The target is a glutaredoxin-like domain (DUF836) from Corynebacterium kutscheri.

Target sequence: MQHIVELMVRETCGSCKRIAEQIRPVIKQYNAIFIIRDVDLDPALSSEFGDRVPVIVVDGEEFACWEVDNNELAQALL

Starting antibody Fv, with heavy (H:) and light (L:) chains each numbered sequentially: VH: EVQLVQSGPELKKPGASVKVSCKASGYSFTGDIMNWVRQAPGQGLEWMGWIIVLTDDPTYADDFKGRFVFSLDTSVSTAYLQISSLKAEDTAVYYCERISNETNWGQGTLVTVSS VL: DIQVTQSPSSLSASVGDRVTITCITSTDFLNELNWYQQKPGKVPKLLISGNDSLEPGVPSRFSGSGSGTDFTLTISSLQPEDVATYYCLQMVILPLTFGQGTKVEIK

Co-folded model of the target and the binder:
Amino acid sequence: MQHIVELMVRETCGSCKRIAEQIRPVIKQYNAIFIIRDVDLDPALSSEFGDRVPVIVVDGEEFACWEVDNNELAQALL
Amino acid sequence: EVQLVQSGPELKKPGASVKVSCKASGYSFTGDIMNWVRQAPGQGLEWMGWIIVLTDDPTYADDFKGRFVFSLDTSVSTAYLQISSLKAEDTAVYYCERISNETNWGQGTLVTVSS
Amino acid sequence: DIQVTQSPSSLSASVGDRVTITCITSTDFLNELNWYQQKPGKVPKLLISGNDSLEPGVPSRFSGSGSGTDFTLTISSLQPEDVATYYCLQMVILPLTFGQGTKVEIK
């Protein structure tokens, strides 16, 4: 199954780039689709995620926020 | 063999609506993202938006928020683009494109809007 | 929105020439670019994914490179069948953005 990983970010988020760089190798290893979404470009995203970026969403379900364990992410991409 | 087969060309008057279909075969439809791309005559490619099939979650580029609606019928592995209140400037070829580890394009659907 | 500036808008070269097409993005945030070829009257075709990954069946004279904000598609030895318009597509942050295209012709 092709998994989809979304990372919710905003421009003012200091840790969002670090988290994106941290998870990208795992996403690539498991051939998942990686999507980065700026929550400030969509009112629904800003309302749901804006206070909690970075947020990792796997196949439409929130997986983690602020920090992520790459081993746990890898398990979700099996 | 993966295929995206789009509905045939449409000739419409301003103010009408059109629904372009994109039928997928040869892969699991629910695991992918479907792009919609517009190309007006003699112009470049324009990303209209996409729909995440698994979650039925469309995202539209700014110029396509409003009159353009992406939808799905997963029972027949088909994505749809509906355009309402057609304008002459909507005249274009509309492509569906599967985004996956393999990418595939539909053959395009010419929509002509003319008085 | 991420801006993508593709250059040149058109070029004319001889068979055997090295051709270089450039896309510059407005952000360096984990950029990934796809490159597409559209021959006259045909649907677009993916050539390069993920900046530099050559798609199956694409001739090895095509290559992609770049990082940060500057990305390049190279045709090492232009062939008559390479007459087409080439587009980059940035894949980093929604909404996605095509470059405006580069029309390649044989002189």

However plausible they look, the structures and binding effects described here are all computed, not measured.

## Variant 1: L:I93

Q: L:I93, in CDR-L3, rests against target I36. What does L:I93→L do?

A: Predicted affinity is essentially unchanged, so the starting Fv remains the working design. Leucine meets target I36 too, which suggests that either branching pattern suits this hydrophobic contact.

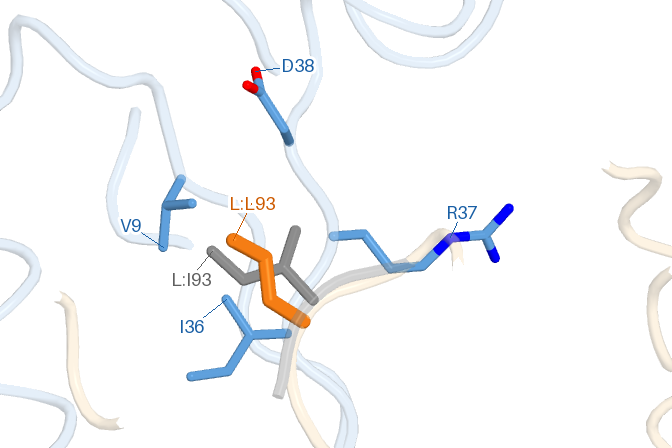
L:I93→L, with the old side chain gray, the new one orange, and target V9, I36, R37 and D38 blue. Each close-up shows one of several predicted models, with close polar atoms joined by dashes; the discussion ignores those that don't recur across predictions.

## Variant 2: H:G31

Q: H:G31, in CDR-H1, only grazes target Q2. How does H:G31→N fare?

A: Predicted affinity rises, and the change enters the working design. Asparagine hydrogen-bonds to the backbone of target Q2, probably anchoring the loop through an amide that glycine lacks.

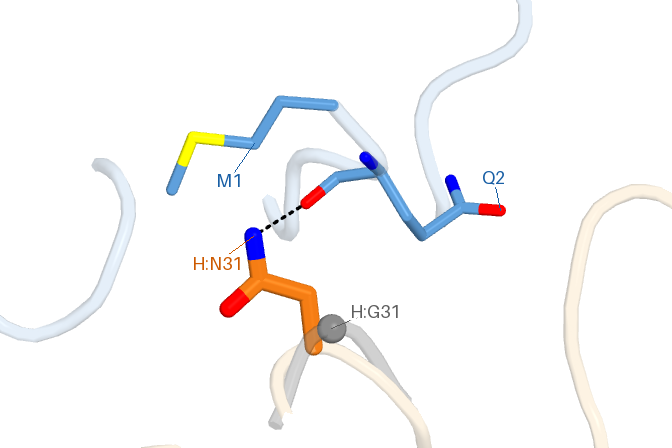
H:G31→N beside target M1 and Q2.

## Variant 3: H:L54 and H:N101

Q: H:L54 in CDR-H2 touches target D59, and H:N101 in CDR-H3 makes a backbone hydrogen bond to target Q2. What follows from H:L54→Y + H:N101→P?

A: This is a poorer predicted binder and is set aside. Tyrosine reaches target I4 as well as D59, but proline only brushes target Q2 and N31. H:S100 also loses its bond to target Q2, and L:E32 its salt bridge to target K28. These polar losses may matter, though neither change is isolated here.

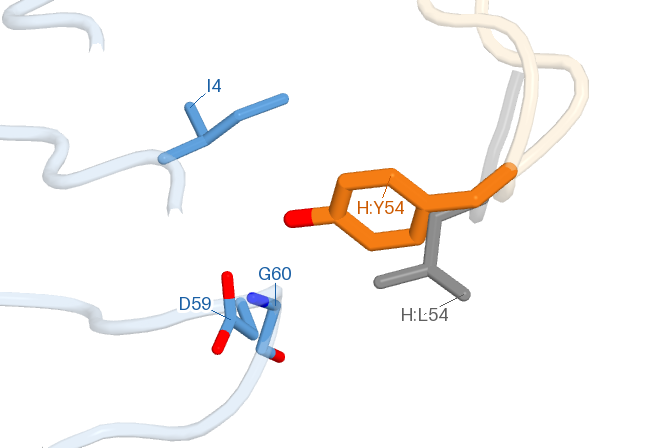
H:L54→Y near target I4, D59 and G60.

## Variant 4: L:P95

Q: L:P95, in CDR-L3, lies just within reach of target L41. What happens with L:P95→L?

A: Predicted affinity falls sharply, so proline stays. Leucine settles against target L41, yet L:F29 loses target A20 and I36, and H:S100 its bond to target Q2. Proline's rigid ring may maintain a loop shape worth more than the added contact.

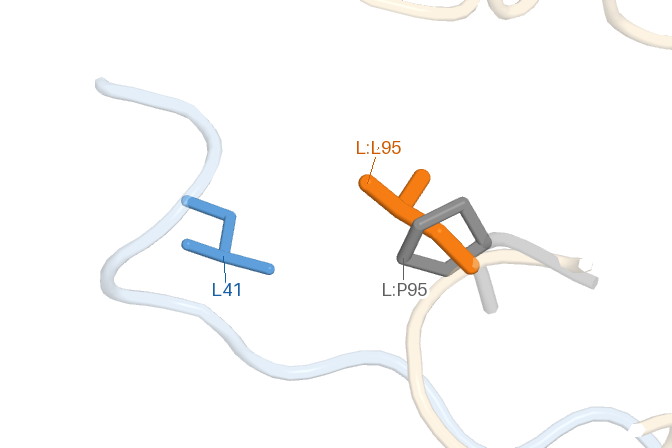
L:P95→L next to target L41.

## Variant 5: H:I99

Q: H:I99, in CDR-H3, makes glancing contact with target I33. Which way does H:I99→E go?

A: It is expected to reduce affinity and is not kept. Glutamate finds no lasting partner, nearby contacts shift, and H:N31 loses its bond to target Q2. An unpaired charge is probably costly beside this nonpolar surface.

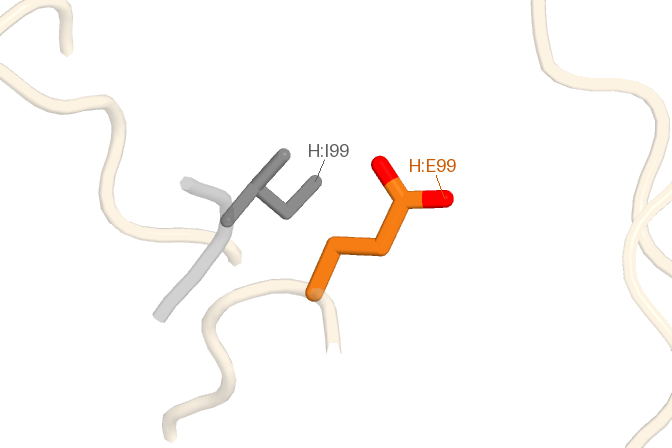
H:I99→E, with the old binder overlaid on the new pose and no target residue near enough to draw.

## Variant 6: H:W50

Q: H:W50, in CDR-H2, lies against target I35. What comes of the smaller side chain in H:W50→I?

A: The variant is a better predicted binder and becomes the working design. Isoleucine has no stable target contact, and H:N101 loses its bond to target Q2, but H:I33 now meets target I35. Removing the bulky ring may let neighbouring residues fit the strand better.

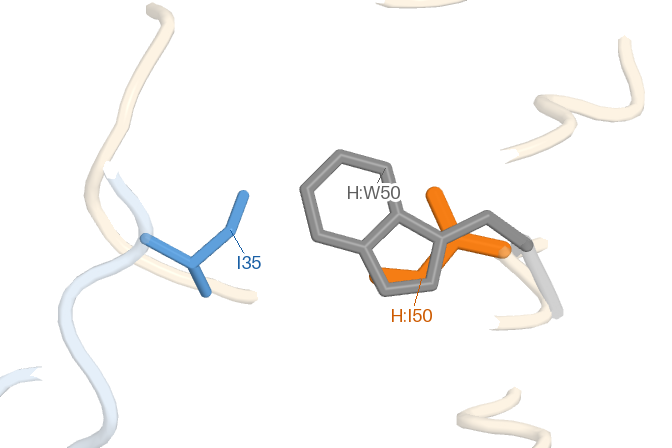
H:W50→I with target I35.

## Variant 7: CDR-H1, L1 and L3

Q: H:N31 touches target M1 and Q2, and L:L30 contacts target A20, R24, F34 and I36. L:I93 meets target I36, while L:L94 lies against target I35 and R37 and bonds backbone to backbone with I36. What about H:N31→F + L:L30→G + L:I93→L + L:L94→Y?

A: Predicted affinity falls, and the working design stands. H:F31 keeps the same neighbours, L:L93 adds target E11 and D38, and L:Y94 adds a backbone bond to D38. However, L:G30 holds no steady contact, L:V92 releases target I36, and H:D57 loses its salt bridge to target R37. The losses plausibly outweigh the gains, but no single change can be blamed.

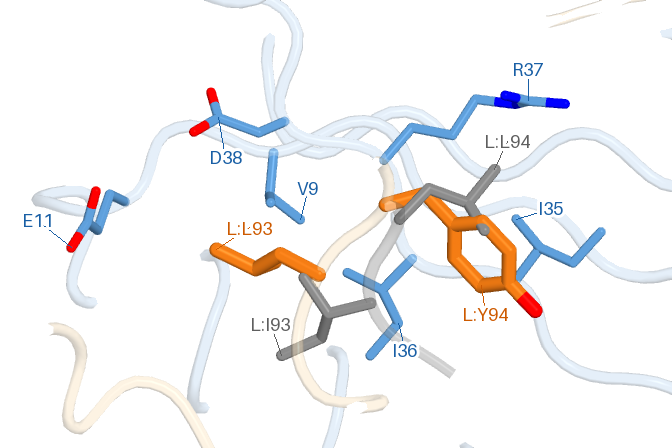
L:L94→Y + L:I93→L near target E11, I35, I36, R37 and D38.

## Variant 8: L:L94

Q: L:L94 spans I35 and R37 on a target strand. How does L:L94→W compare?

A: It gives a poorer predicted binder, so leucine remains. Tryptophan keeps the backbone bond and touches target I35 and I36, but no longer R37. L:V92 loses its own backbone bond to target I36, suggesting that the large ring disturbs the pairing of loop and strand.

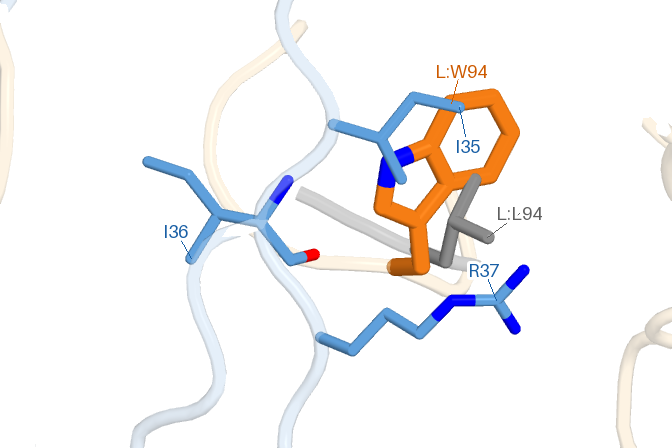
L:L94→W beside target I35, I36 and R37.

## Variant 9: H:N101 and L:E32

Q: H:N101 now only skims target Q2 and N31, while L:E32, in CDR-L1, forms a salt bridge with R24 on a target helix. What does H:N101→Q + L:E32→W do?

A: The pair is expected to reduce affinity and is dropped. Glutamine hydrogen-bonds to target N31, and tryptophan covers target I27, K28 and F34. These gains may not repay the loss of a negative charge facing a basic helix.

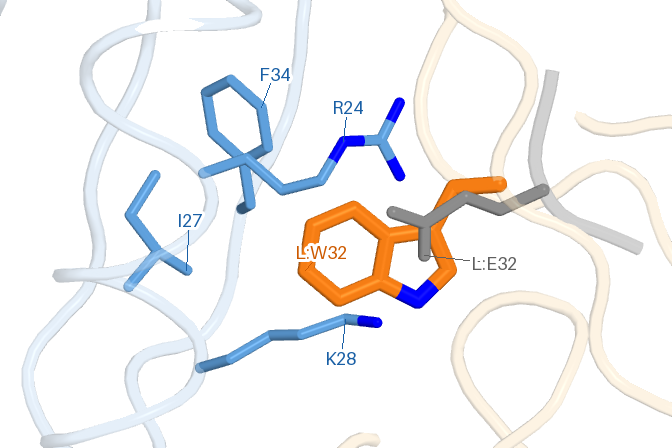
L:E32→W among target R24, I27, K28 and F34.

## Variant 10: L:F29 and L:E32

Q: L:F29, also in CDR-L1, sits against target V9, C16, K17 and I36, and L:E32 pairs with target R24. What is the effect of L:F29→G + L:E32→N?

A: Predicted affinity falls steeply, and neither change is retained. Glycine makes no steady contact, asparagine hardly reaches target R24, and L:L30 loses target A20 and F34. Removing both ring and charge probably loosens this loop's hold on the helix and adjoining strands.

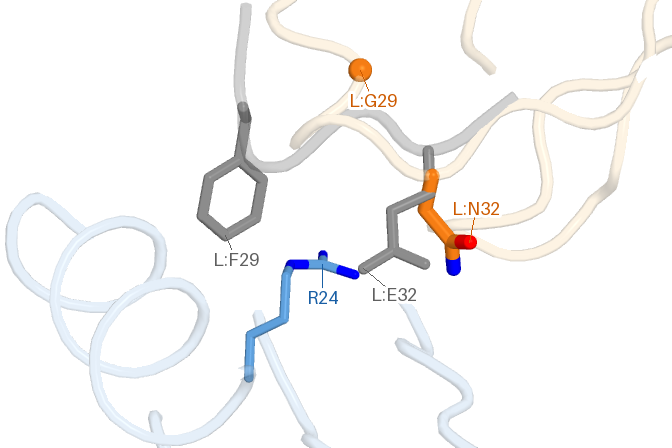
L:F29→G + L:E32→N with target R24, the old binder overlaid on the new pose.

## Variant 11: H:N101

Q: H:N101 still has only faint contact with target Q2 and N31. What does H:N101→P do alone?

A: Predicted affinity rises, and proline joins the working design. Its contacts are just as faint, while H:I52 gains target I35 and H:I33 loses target I4 and I35. That exchange does not explain the gain, though proline may stiffen CDR-H3. Variant 3 differed both in carrying H:Y54 and in having a hydrogen bond to lose at H:N101.

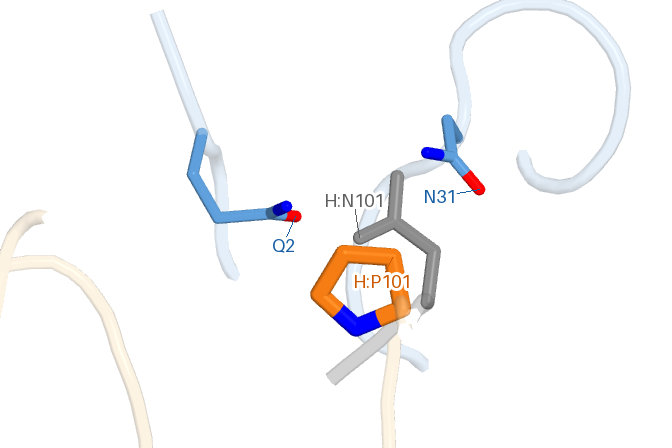
H:N101→P near target Q2 and N31.

## Variant 12: L:I93 and L:L94

Q: L:I93 touches target I36, and the L:L94 side chain covers target I35 and R37. Where does L:I93→L + L:L94→A lead?

A: To a much poorer predicted binder, which is discarded. L:L93 touches target I36 and D38, while alanine keeps only the backbone bond to I36. Since L:I93→L alone was neutral earlier, the lost hydrophobic bulk of L:L94 is the likelier cause.

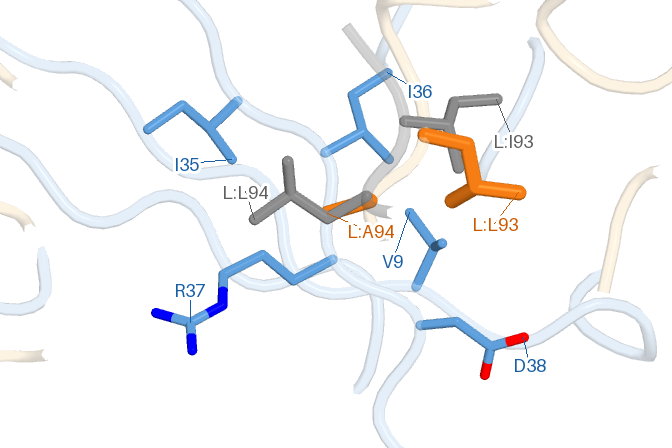
L:L94→A + L:I93→L beside target I35, I36, R37 and D38.

## Variant 13: H:N31

Q: H:N31 rests against target Q2. What happens with an aromatic side chain, H:N31→Y?

A: The change is expected to reduce affinity greatly, so asparagine stays. Tyrosine touches target M1 and Q2, and H:I33 regains target I4 and I35, so the contacts do not account for the drop. A small polar residue may simply suit the target's N-terminus better.

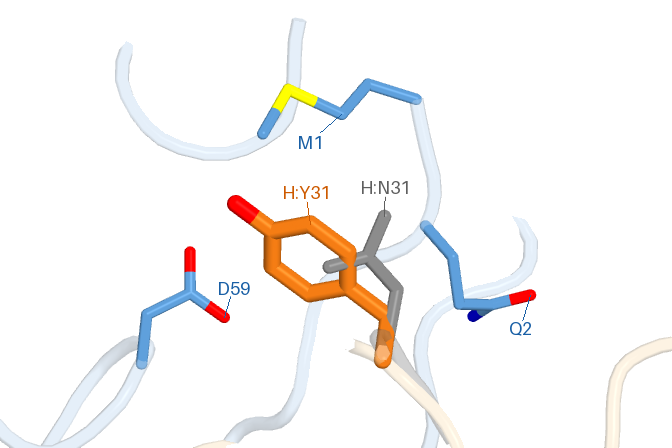
H:N31→Y with target M1, Q2 and D59.

## Variant 14: L:L30 and L:L94

Q: L:L30 contacts target A20, E21 and I36, with a backbone hydrogen bond to R24. L:L94 still covers target I35 and R37. How does L:L30→Y + L:L94→F fare?

A: Predicted affinity falls a long way, and both leucines remain. Tyrosine meets target A20, R24, F34 and I36 and hydrogen-bonds to R24. Phenylalanine keeps target I35 and the backbone bond but loses R37, and H:N31 leaves target Q2. The echo of variant 8 suggests that a ring fits poorly in place of L:L94, although either change could be responsible.

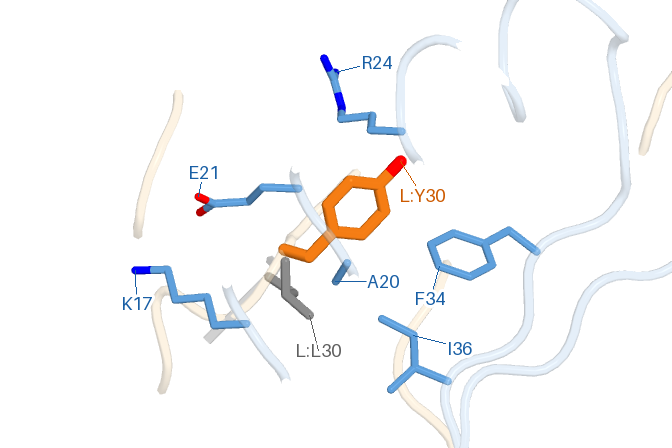
L:L30→Y among target A20, E21, R24, F34 and I36.

## Variant 15: CDR-H3 and the light-chain loops

Q: Neither H:I99 nor L:N51, in CDR-L2, has a steady target contact. L:F29 touches target V9, C16 and K17, and L:I93 target I36. What comes of H:I99→F + L:F29→W + L:N51→D + L:I93→L?

A: This is a better predicted binder, and all four changes carry forward. H:F99 reaches target I33 and I35, while L:W29 adds target A20 and I36 to the old contacts. L:D51 just brushes target K28, and L:L93 stays on target I36. The larger rings plausibly cover more hydrophobic surface, but the credit belongs to the set.

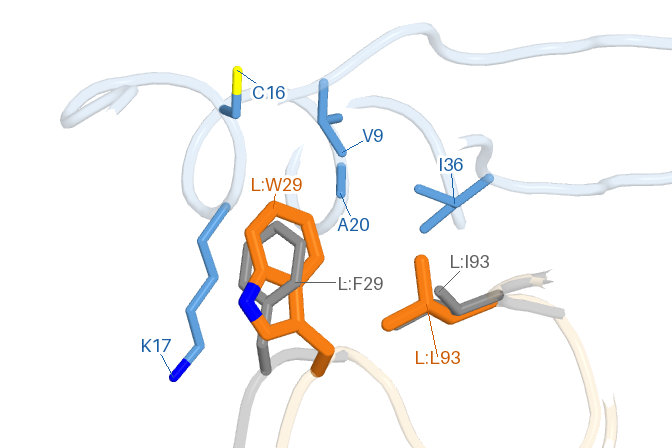
L:F29→W + L:I93→L with target V9, C16, K17, A20 and I36.

## Variant 16: L:E32

Q: L:E32 now forms salt bridges with target R24 and K28. What does L:E32→A do?

A: Predicted affinity falls, so glutamate is kept. Alanine scarcely reaches target R24, although L:L94 regains target R37. This isolated change supports the inference from variants 9 and 10 that charge pairing matters here.

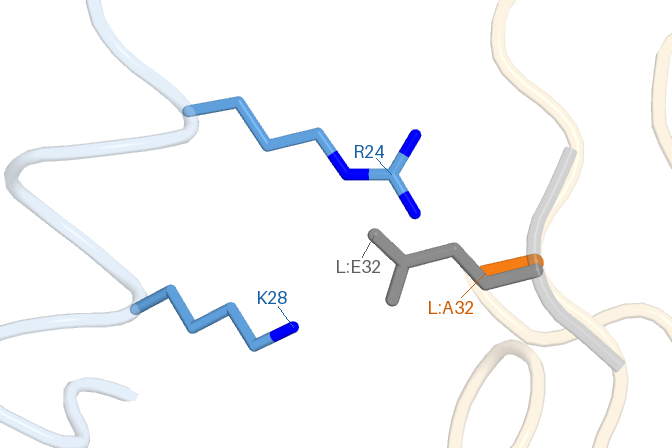
L:E32→A facing target R24 and K28.

## Variant 17: H:D32 and L:V92

Q: H:D32, in CDR-H1, grazes target I4 and I33. L:V92, in CDR-L3, contacts target F34 and I36 and shares a backbone bond with I36. What about H:D32→S + L:V92→L?

A: Together they are expected to enhance affinity, and both are adopted. Each keeps its predecessor's contacts. Elsewhere, H:P101 gains target A32 and I33, H:N31 shifts its packing from target Q2 to M1, and L:D28 loses a salt bridge to target K17. Removing a charge near nonpolar residues may help, as may leucine's extra bulk, but their effects cannot be separated.

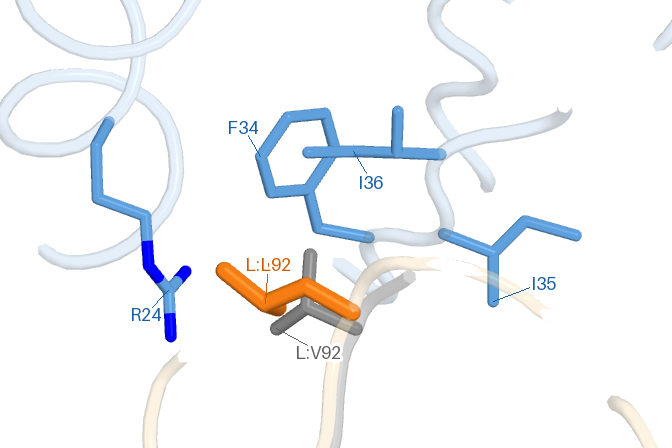
L:V92→L near target R24, F34, I35 and I36.

## What this target wants

Variant 17 is the best overall and a far better predicted binder than the start. It carries H:G31→N + H:D32→S + H:W50→I + H:I99→F + H:N101→P + L:F29→W + L:N51→D + L:V92→L + L:I93→L.

Final design: VH: EVQLVQSGPELKKPGASVKVSCKASGYSFTNSIMNWVRQAPGQGLEWMGIIIVLTDDPTYADDFKGRFVFSLDTSVSTAYLQISSLKAEDTAVYYCERFSPETNWGQGTLVTVSS VL: DIQVTQSPSSLSASVGDRVTITCITSTDWLNELNWYQQKPGKVPKLLISGDDSLEPGVPSRFSGSGSGTDFTLTISSLQPEDVATYYCLQMLLLPLTFGQGTKVEIK

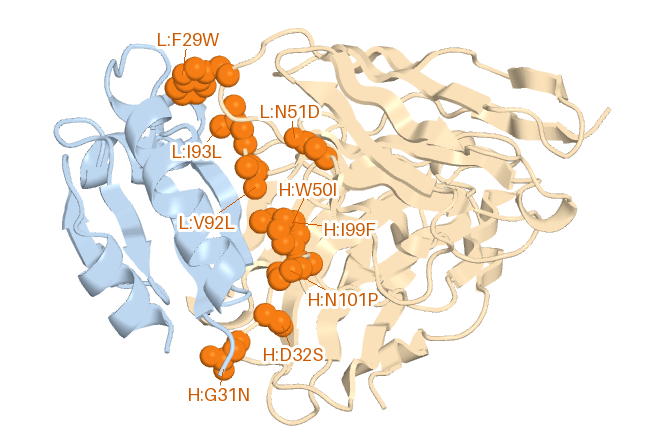
The final complex, with the target pale blue, the binder pale orange and side chains that differ from the start as orange spheres.

The predictions favor hydrophobic coverage of the target strand from I33 to R37. L:L92 and L:L94 pair with the backbone of target I36 and lay aliphatic side chains along the strand, with either leucine or isoleucine between them. H:I33 and H:F99 cover target I33 and I35, with H:P101 alongside, and isoleucine is preferred to tryptophan at H:50.

At the target helix, they favor an aromatic residue at L:29, leucine at L:30 and glutamate at L:32, facing target R24 and K28. Polar contacts complete the modelled interface: H:N31 bonds to the backbone of target Q2, and the unvaried H:D57 and H:T59 engage target R37.

They disfavor removing the charge of L:E32, replacing L:P95 with leucine, placing glutamate at H:99 or putting a ring at H:31. Every variant with alanine or an aromatic residue at L:94 is also a poorer predicted binder, though only tryptophan is tested alone. Added contacts are an unreliable guide by themselves, since several bulkier residues touch more of the target while predicted affinity falls.